# Nanobody design against a Burkholderiales addiction module antidote protein

The target was an addiction module antidote protein from Burkholderiales, possibly a single domain of it.

Target sequence: MKHTDWLNNKLKDDNFAAQYLTQAAQDLEPAVFIAALRHVVDARGGLAKVADVGNLSKASLYKAIPHSGQGNPTARTMFAALRASGLNLTFSAATQ

Starting nanobody, numbered sequentially along the chain: EVQLVESGGGLVQAGGSLRLSCVASGINVGDEDMAWYRQPPGNERDWVATILGTIKLYADSVKGRFTVSRDNAKNTLYLQMNSLEPEDTATYYCWDINRDIWGQGTLVTVSS

Backbone model:
């Protein structure tokens, strides 16, 4: 099984996808999270579903959340992608 | 040629700890996406843990008890297993995801 197929299959599992994004968000480089978000979107309905949920164009989504992570999505775009992927955003206090 | 050799398995009491090692040759462990799988007696291989760059991911059954890591200087992938349970009894395999190469496995037996 190729790496891309393996990861795509794993990301269909809710707990794996949530863990994946959570770990990616801890990286200081924002591109790590943006690339991870695109991988999750591709596994869980694709950009078409994000476009429907967020009332956004697919063209803008390709630019905002590219596989390279070299995009700058708005908060609206990020929340639409998370909603389309069936994921919630939660926060915890930083540890001292 | 690429080889992965697991070690560190053995018999341990429930609640105990083991650290498994996977020594690689023919690749640099730091450049690969790597995973641990396990095969309980008479069952299919189940995913345990994965390391993708800096991202570490765990199966729900082991989260909080197992830690995957690597030491690039020793070209070795590790699985630290704490609070072991009889259900953790299995042959543990190291997998290079990118190259689709498996080690031969190391047996872990957890007695009650």
């Amino acid at each position: 099984m190729k790496h891309t197929d393996w990861l795509n299959n794993k990301l269909k599992d809710d707990n794996f996808a949530a863990q994946y994004l959570t770990q990616a968000a801890q990286d200081l480089e924002p591109a790590v999270f943006i690339a991870a978000l695109r991988h999750v979107v591709d596994a869980r309905g694709g950009l078409a579903k994000v476009a429907d949920v967020g009332n956004l164009s697919k063209a803008s989504l390709y630019k905002a959340i590219p596989h390279s992570g070299q995009g700058n999505p708005t908060a609206r775009t990020m929340f639409a992608a998370l909603r389309a992927s069936g994921l919630n955003l939660t926060f915890s206090a930083a540890t001292q | 040629e690429v080889q992965l050799v697991e070690s560190g398995g053995g018999l341990v009491q429930a609640g105990g700890s083991l650290r498994l090692s996977c020594v690689a040759s023919g690749i640099n462990v730091g450049d690969e996406d790597m995973a641990w799988y396990r095969q309980p007696p008479g069952n299919e291989r189940d995913w345990v843990a994965t390391i993708l760059g800096t991202i570490k991911l765990y199966a729900d059954s082991v989260k909080g008890r197992f830690t995957v890591s690597r030491d690039n200087a020793k070209n070795t992938l590790y699985l630290q297993m704490n609070s072991l349970e009889p259900e953790d009894t299995a042959t543990y395999y190291c997998w290079d995801i990118n190259r689709d190469i498996w080690g031969q496995g190391t047996l872990v037996t957890v007695s009650s």

Every structure and binding effect reported here was computed, and none was measured in an experiment.

Variant 1. D33L+D100W was likely a major setback for binding. In the starting design, the binder's Asp33 in CDR1 lay against the target's His3 and hydrogen-bonded to it, while Asp100 in CDR3 hydrogen-bonded to the backbone of target Met1. The variant could not be placed reliably on the target. Replacing both carboxylates with hydrophobic groups may have removed polar anchors at the target's N-terminus, though either swap could have been responsible. The starting sequence remained the working design.

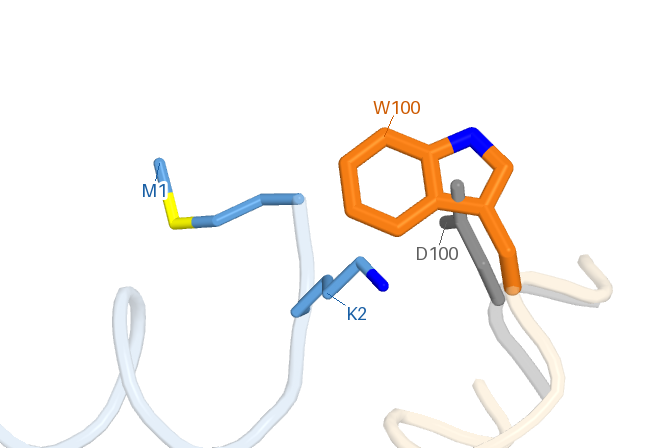
D100W near target Met1 and Lys2, with the variant laid onto the earlier design's pose, the old side chain in gray, the new one in orange and target residues in blue. Throughout, dashed lines are the polar contacts of just the one model drawn; the discussion ignores those that don't recur across predictions.

Variant 2. For I55L+Y58F, predicted binding to the target was steady. Ile55 in CDR2 had rested against the target's Tyr20, Gln23 and Ala24, and leucine kept Tyr20 and Gln23 but lost Ala24. Binder residue 58 hydrogen-bonded to target Gln19 through its backbone, so the bond survived removal of the tyrosine hydroxyl. These conservative swaps offered no clear advantage and were not kept.

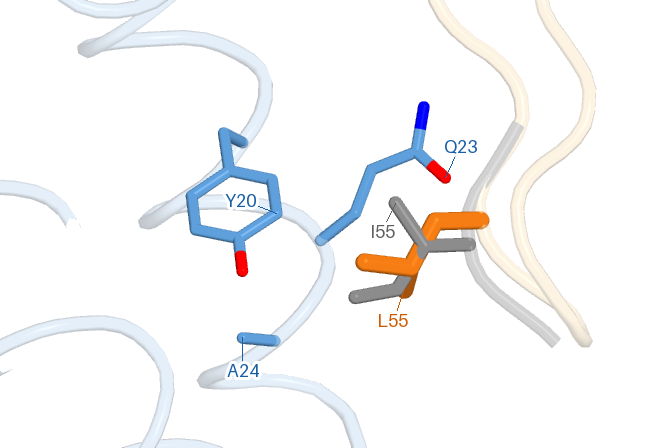
I55L shown with target Tyr20, Gln23 and Ala24.

Variant 3. With I97L+N98S, predicted binding improved. In CDR3, Leu97 packed against the target's His3 and Trp6 just as isoleucine had, and Ser98, like asparagine, only grazed His3. Elsewhere, the binder's Ile55 traded its contact with Gln23 for one with the nonpolar Val32, and Asp100 lost its hydrogen bond to Met1. Leucine's different branching may have let the binder settle more favorably, but the contacts did not establish the cause. Both swaps entered the working design.

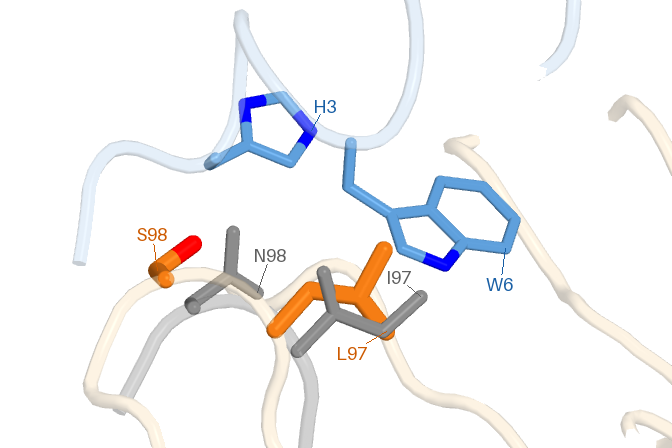
I97L and N98S beside target His3 and Trp6.

Variant 4. K56Y+D100F was likely a severe setback. Lys56 in CDR2 had only brushed the target's Gln19 and Gln23, and Asp100 was by then in marginal contact with Met1. With aromatic rings at both positions, no dependable binding pose emerged. Such faint original contacts did not explain so large a loss, and the swaps were discarded.

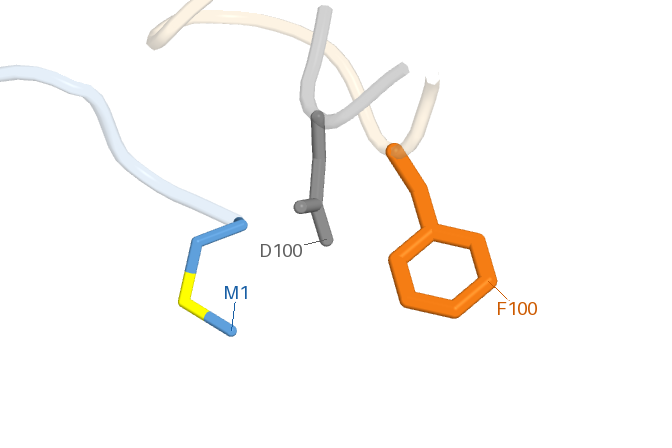
D100F near target Met1, with the variant superimposed on the earlier design's pose.

Variant 5. For D33Y+L57M+Y58F, predicted binding was much lower. The binder gave up Asp33, its hydrogen-bonding partner for target His3, and Leu57, the CDR2 side chain lying against target Phe16, Gln19 and Tyr20. The model could not settle on a bound arrangement. Since Y58F had been tolerated in variant 2, the likelier causes were the bulky ring at 33 or the longer, more flexible methionine at 57. The working design was unchanged.

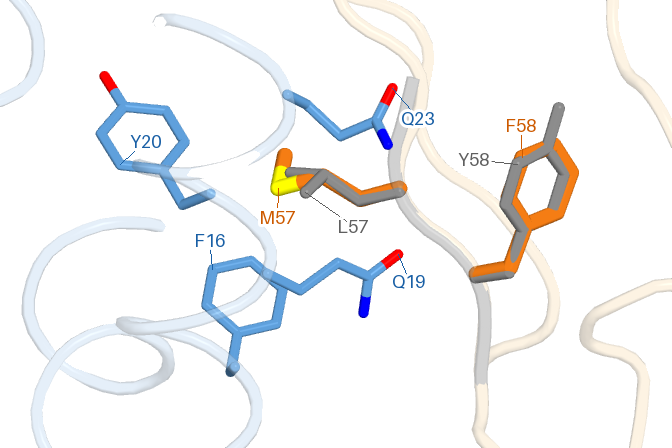
L57M and Y58F with target Phe16, Gln19, Tyr20 and Gln23, the variant overlaid on the earlier design's pose.

Variant 6. With L57F+S98R, predicted binding weakened sharply. Leu57 had fitted against the target's Phe16, Gln19 and Tyr20, whereas Ser98 had scarcely reached His3. No trustworthy complex was obtained after the swaps. Phenylalanine can pair well with other aromatic rings, but it may have been too large for this spot, and the long, charged arginine could also have contributed. Neither was retained.

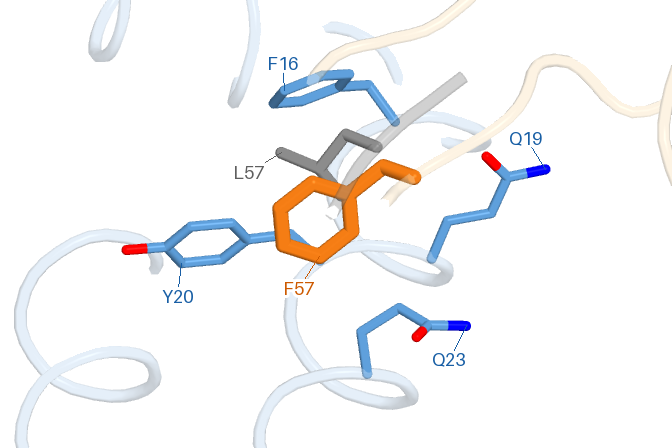
L57F shown against target Phe16, Gln19, Tyr20 and Gln23.

Variant 7. L52R+K56G+S98G was likely a large setback. Leu52 in CDR2 had been packing on the target's Leu7 and Tyr20, while Lys56 and Ser98 sat at the fringe of the interface. The variant had no well-defined position on the target. Arginine would have brought a charge to a hydrophobic contact, and the glycines may have loosened CDR2 and CDR3. These effects could not be separated, and all three swaps were dropped.

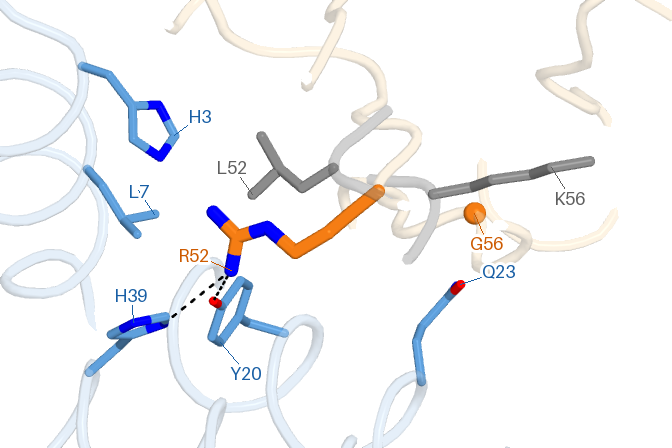
L52R and K56G with target His3, Leu7, Tyr20, Gln23 and His39.

Variant 8. For K56N+W95F, binding was predicted to be far lower. Trp95 in CDR3 had packed against the target's Trp6, which was also contacted by the binder's Tyr37, Trp47 and Leu97. Lys56 had made only glancing contact with Gln19 and Gln23. The variant yielded no credible pose, possibly because the smaller phenylalanine left the space around Trp6 underfilled, although an effect of Asn56 was not excluded. The working design stayed as it was.

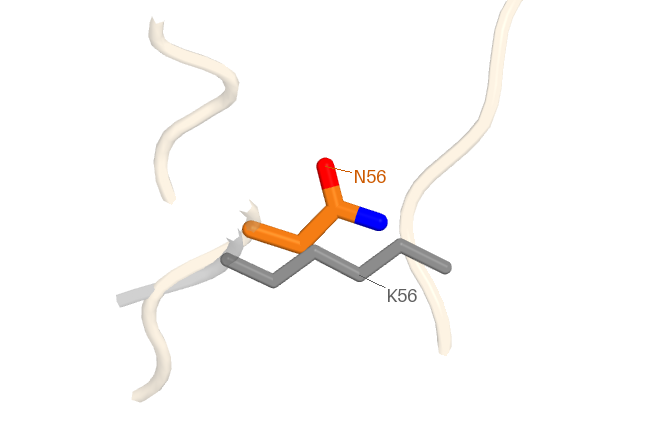
Close-up of K56N, with no target residue near enough to be drawn.

Variant 9. With I55V+L57F, modelled binding weakened greatly. Ile55 had lain against the target's Tyr20, Ala24 and Val32, and Leu57 against Phe16, Gln19 and Tyr20. Shortening the first while enlarging the second left the binder without a reliable placement. Phe57 was shared with variant 6, which strengthened the suspicion that a ring fitted poorly there, but valine might also have been too short at 55. The pair was set aside.

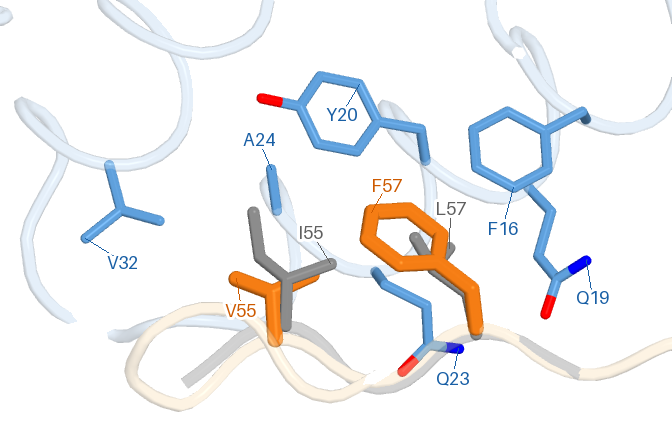
L57F and I55V with target Phe16, Gln19, Tyr20, Gln23, Ala24 and Val32, the variant laid over the earlier design's pose.

Variant 10. T54R+S98N was likely an improvement in binding. Thr54 in CDR2 had hydrogen-bonded to Asp27 in a loop of the target, and Arg54 formed a salt bridge with the same residue. Arginine's long reach and positive charge suit an acidic partner. S98N restored the original asparagine, which again only skimmed His3. The salt bridge was therefore the more plausible source of the gain, though it was not tested alone. Both swaps were carried into the working design.

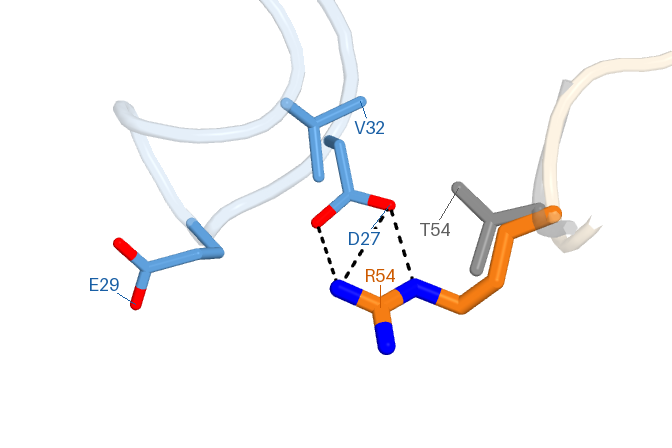
T54R shown with target Asp27, Glu29 and Val32.

Variant 11. For N98T+D100Y, predicted binding was lower. Thr98 remained at the edge of target His3, as asparagine had been. Asp100 had hardly reached target Lys2, whereas Tyr100 packed against Met1 and Lys2 and hydrogen-bonded to their backbone. The added contacts thus did not account for the result. Chain ends are often mobile, so holding this one may have brought little benefit, or losing the negative charge near the N-terminus may have been costly. The swaps were not adopted.

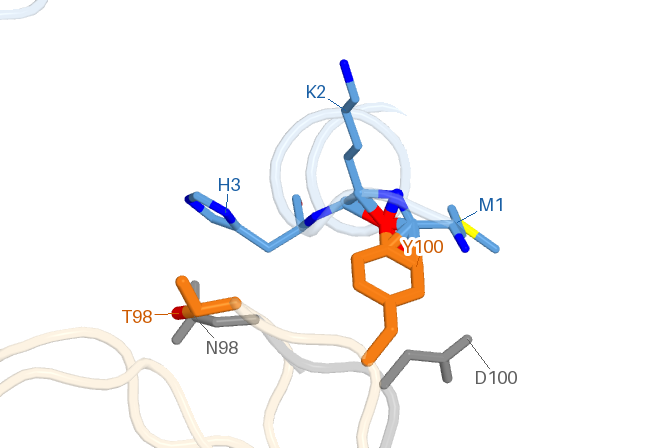
D100Y and N98T beside target Met1, Lys2 and His3.

Variant 12. With I55V+L57D+D100F, predicted binding weakened drastically. The swaps altered both Ile55 and Leu57, which flanked the target's Tyr20, along with the peripheral Asp100 near Lys2. No convincing bound structure resulted. Aspartate is close to leucine in shape, but placing its charge against target Phe16 and Tyr20 would probably have carried a heavy cost in lost hydration. Val55 and Phe100 had each appeared in unfavorable variants too, so the cause remained uncertain. None was kept.

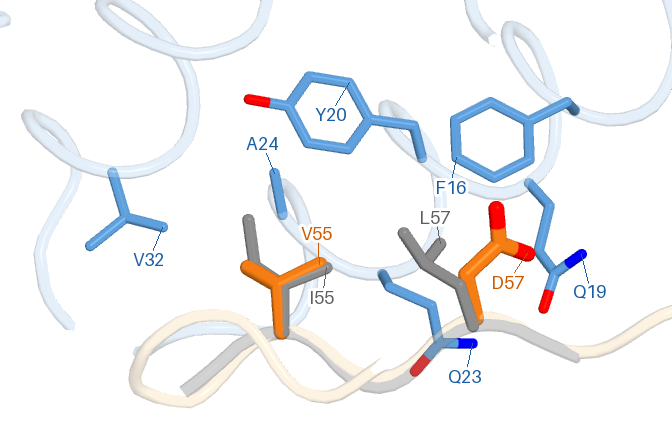
L57D and I55V with target Phe16, Gln19, Tyr20, Gln23, Ala24 and Val32, the variant superimposed on the earlier design's pose.

Variant 13. L97H+N98T+D100Q was likely a major setback. Of these CDR3 residues, only Leu97 had made substantial contact, against the target's His3 and Trp6, while Asn98 and Asp100 lay just within reach of His3 and Lys2. The variant could not be positioned with any certainty. A flat, polar histidine may have been a poor substitute for an aliphatic side chain beside Trp6, although the other swaps may have added to the loss. The working design was left unchanged.

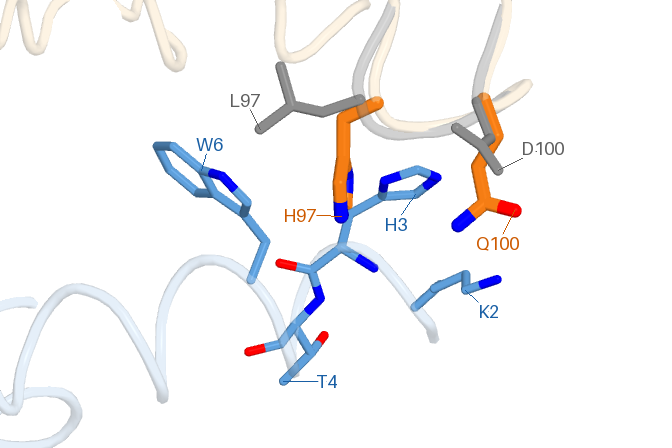
L97H and D100Q with target Lys2, His3, Thr4 and Trp6, the variant overlaid on the earlier design's pose.

Variant 14. For L52I+L57V+Y58I, predicted binding was higher. All three CDR2 positions kept their target partners. Ile52 packed on Leu7, Val57 lay against Phe16, Gln19 and Tyr20, and Ile58 preserved the backbone hydrogen bond to Gln19. The binder's framework residue Asp60 also regained packing against target Asn15, a contact seen in the starting design. The new side chains were all beta-branched, which favors an extended backbone and may have steadied this region, and the compact valine may have allowed a closer fit. No single swap could be credited, and all three joined the working design.

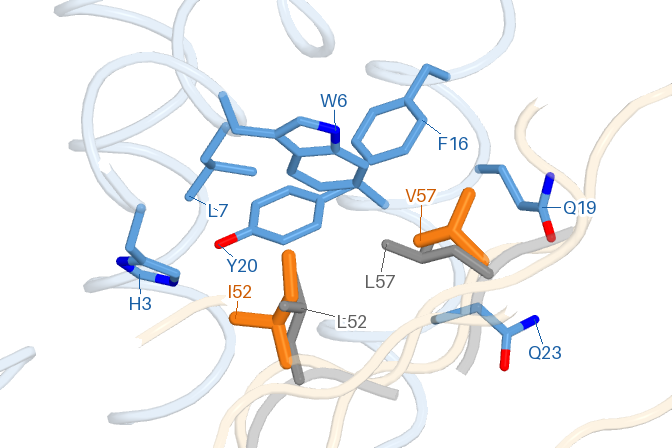
L57V and L52I with target His3, Trp6, Leu7, Phe16, Gln19, Tyr20 and Gln23.

Variant 15. With K56N+L97F, predicted binding weakened. Asn56 brushed the target's Gln19 and Gln23 as lysine had. Phe97 kept the contact with target Trp6 but lost the one Leu97 had made with His3, suggesting that a rigid ring fitted this site less well than an aliphatic chain. Both swaps were dropped. Because Asn56 was compatible with a bound pose here, W95F became the stronger suspect in variant 8.

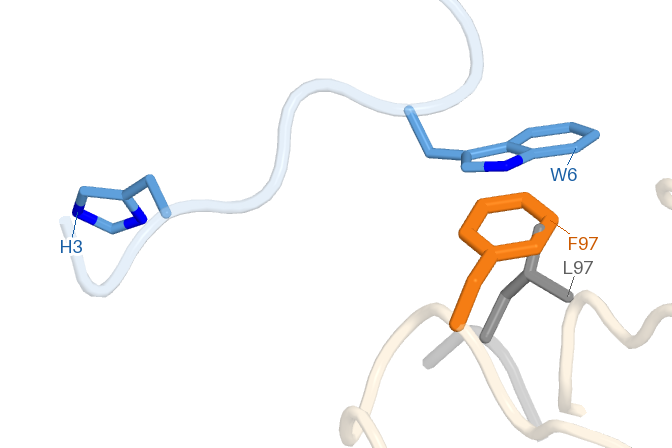
L97F beside target His3 and Trp6.

Variant 16. I55L+I58S+W95L was likely a large setback. Leu55 kept the contacts with target Tyr20, Ala24 and Val32 and added Gln23, and Ser58 retained the backbone bond to Gln19. Leu95, however, made no consistent contact with the target, where tryptophan had packed on Trp6. The binder's Asp33 also lost both its hydrogen bond and its packing with His3. Together with variant 8, this suggested that the large indole at 95 helped seat the target's N-terminal helix, though serine at 58 may also have played a part. The swaps were not carried forward.

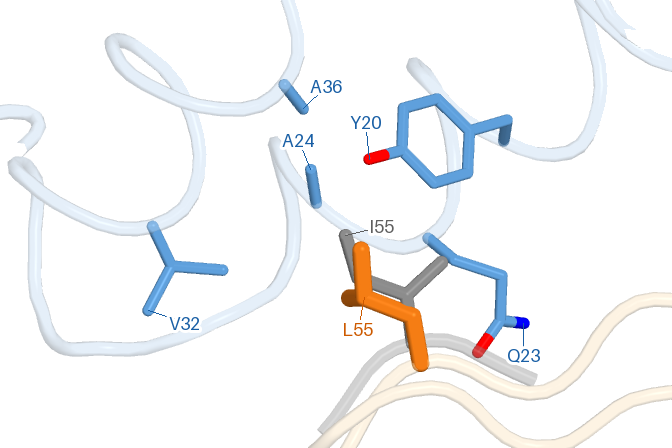
I55L shown with target Tyr20, Gln23, Ala24, Val32 and Ala36.

The best design overall was variant 14, which was predicted to bind far better than the start and had a confidently modelled interface. It carried L52I+T54R+L57V+Y58I+I97L, with position 98 back at its original asparagine.

Final nanobody sequence: EVQLVESGGGLVQAGGSLRLSCVASGINVGDEDMAWYRQPPGNERDWVATIIGRIKVIADSVKGRFTVSRDNAKNTLYLQMNSLEPEDTATYYCWDLNRDIWGQGTLVTVSS

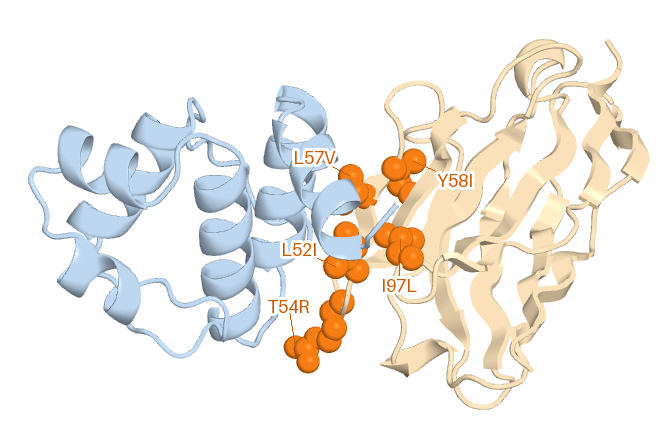
The whole final complex, with the target in pale blue, the binder in pale orange and the side chains that differ from the start as orange spheres.

The predictions favored a binder that enclosed the target's Trp6 with a large aromatic residue, Trp95, and an aliphatic one, Leu97. The binder's Tyr37, Trp47 and Thr50 completed that site, with Trp47 also reaching target Lys10 and Phe16, but these were never varied. Along CDR2, the preference was for compact hydrophobic side chains: Ile52 on target Leu7, Ile55 on Tyr20, Ala24 and Val32, and Val57 on Phe16, Gln19 and Tyr20. Position 58 bonded to Gln19 through its backbone and tolerated aromatic or aliphatic side chains.

Around this core, the favored polar pairings were binder Arg54 with target Asp27, Asp33 with His3, the unvaried Asp60 with Asn15, and Asp100 with the Met1 backbone, a bond that came and went but was present in the final model. The predictions argued against charge at 52 or 57, a longer or bulkier side chain at 57, a ring at 97, anything smaller than tryptophan at 95, and replacing Asp33. Every variant that changed Lys56 or Asp100 also fared worse, despite their light contacts. Since swaps were always made in combination, these preferences remained inferences, best supported where different variants pointed the same way.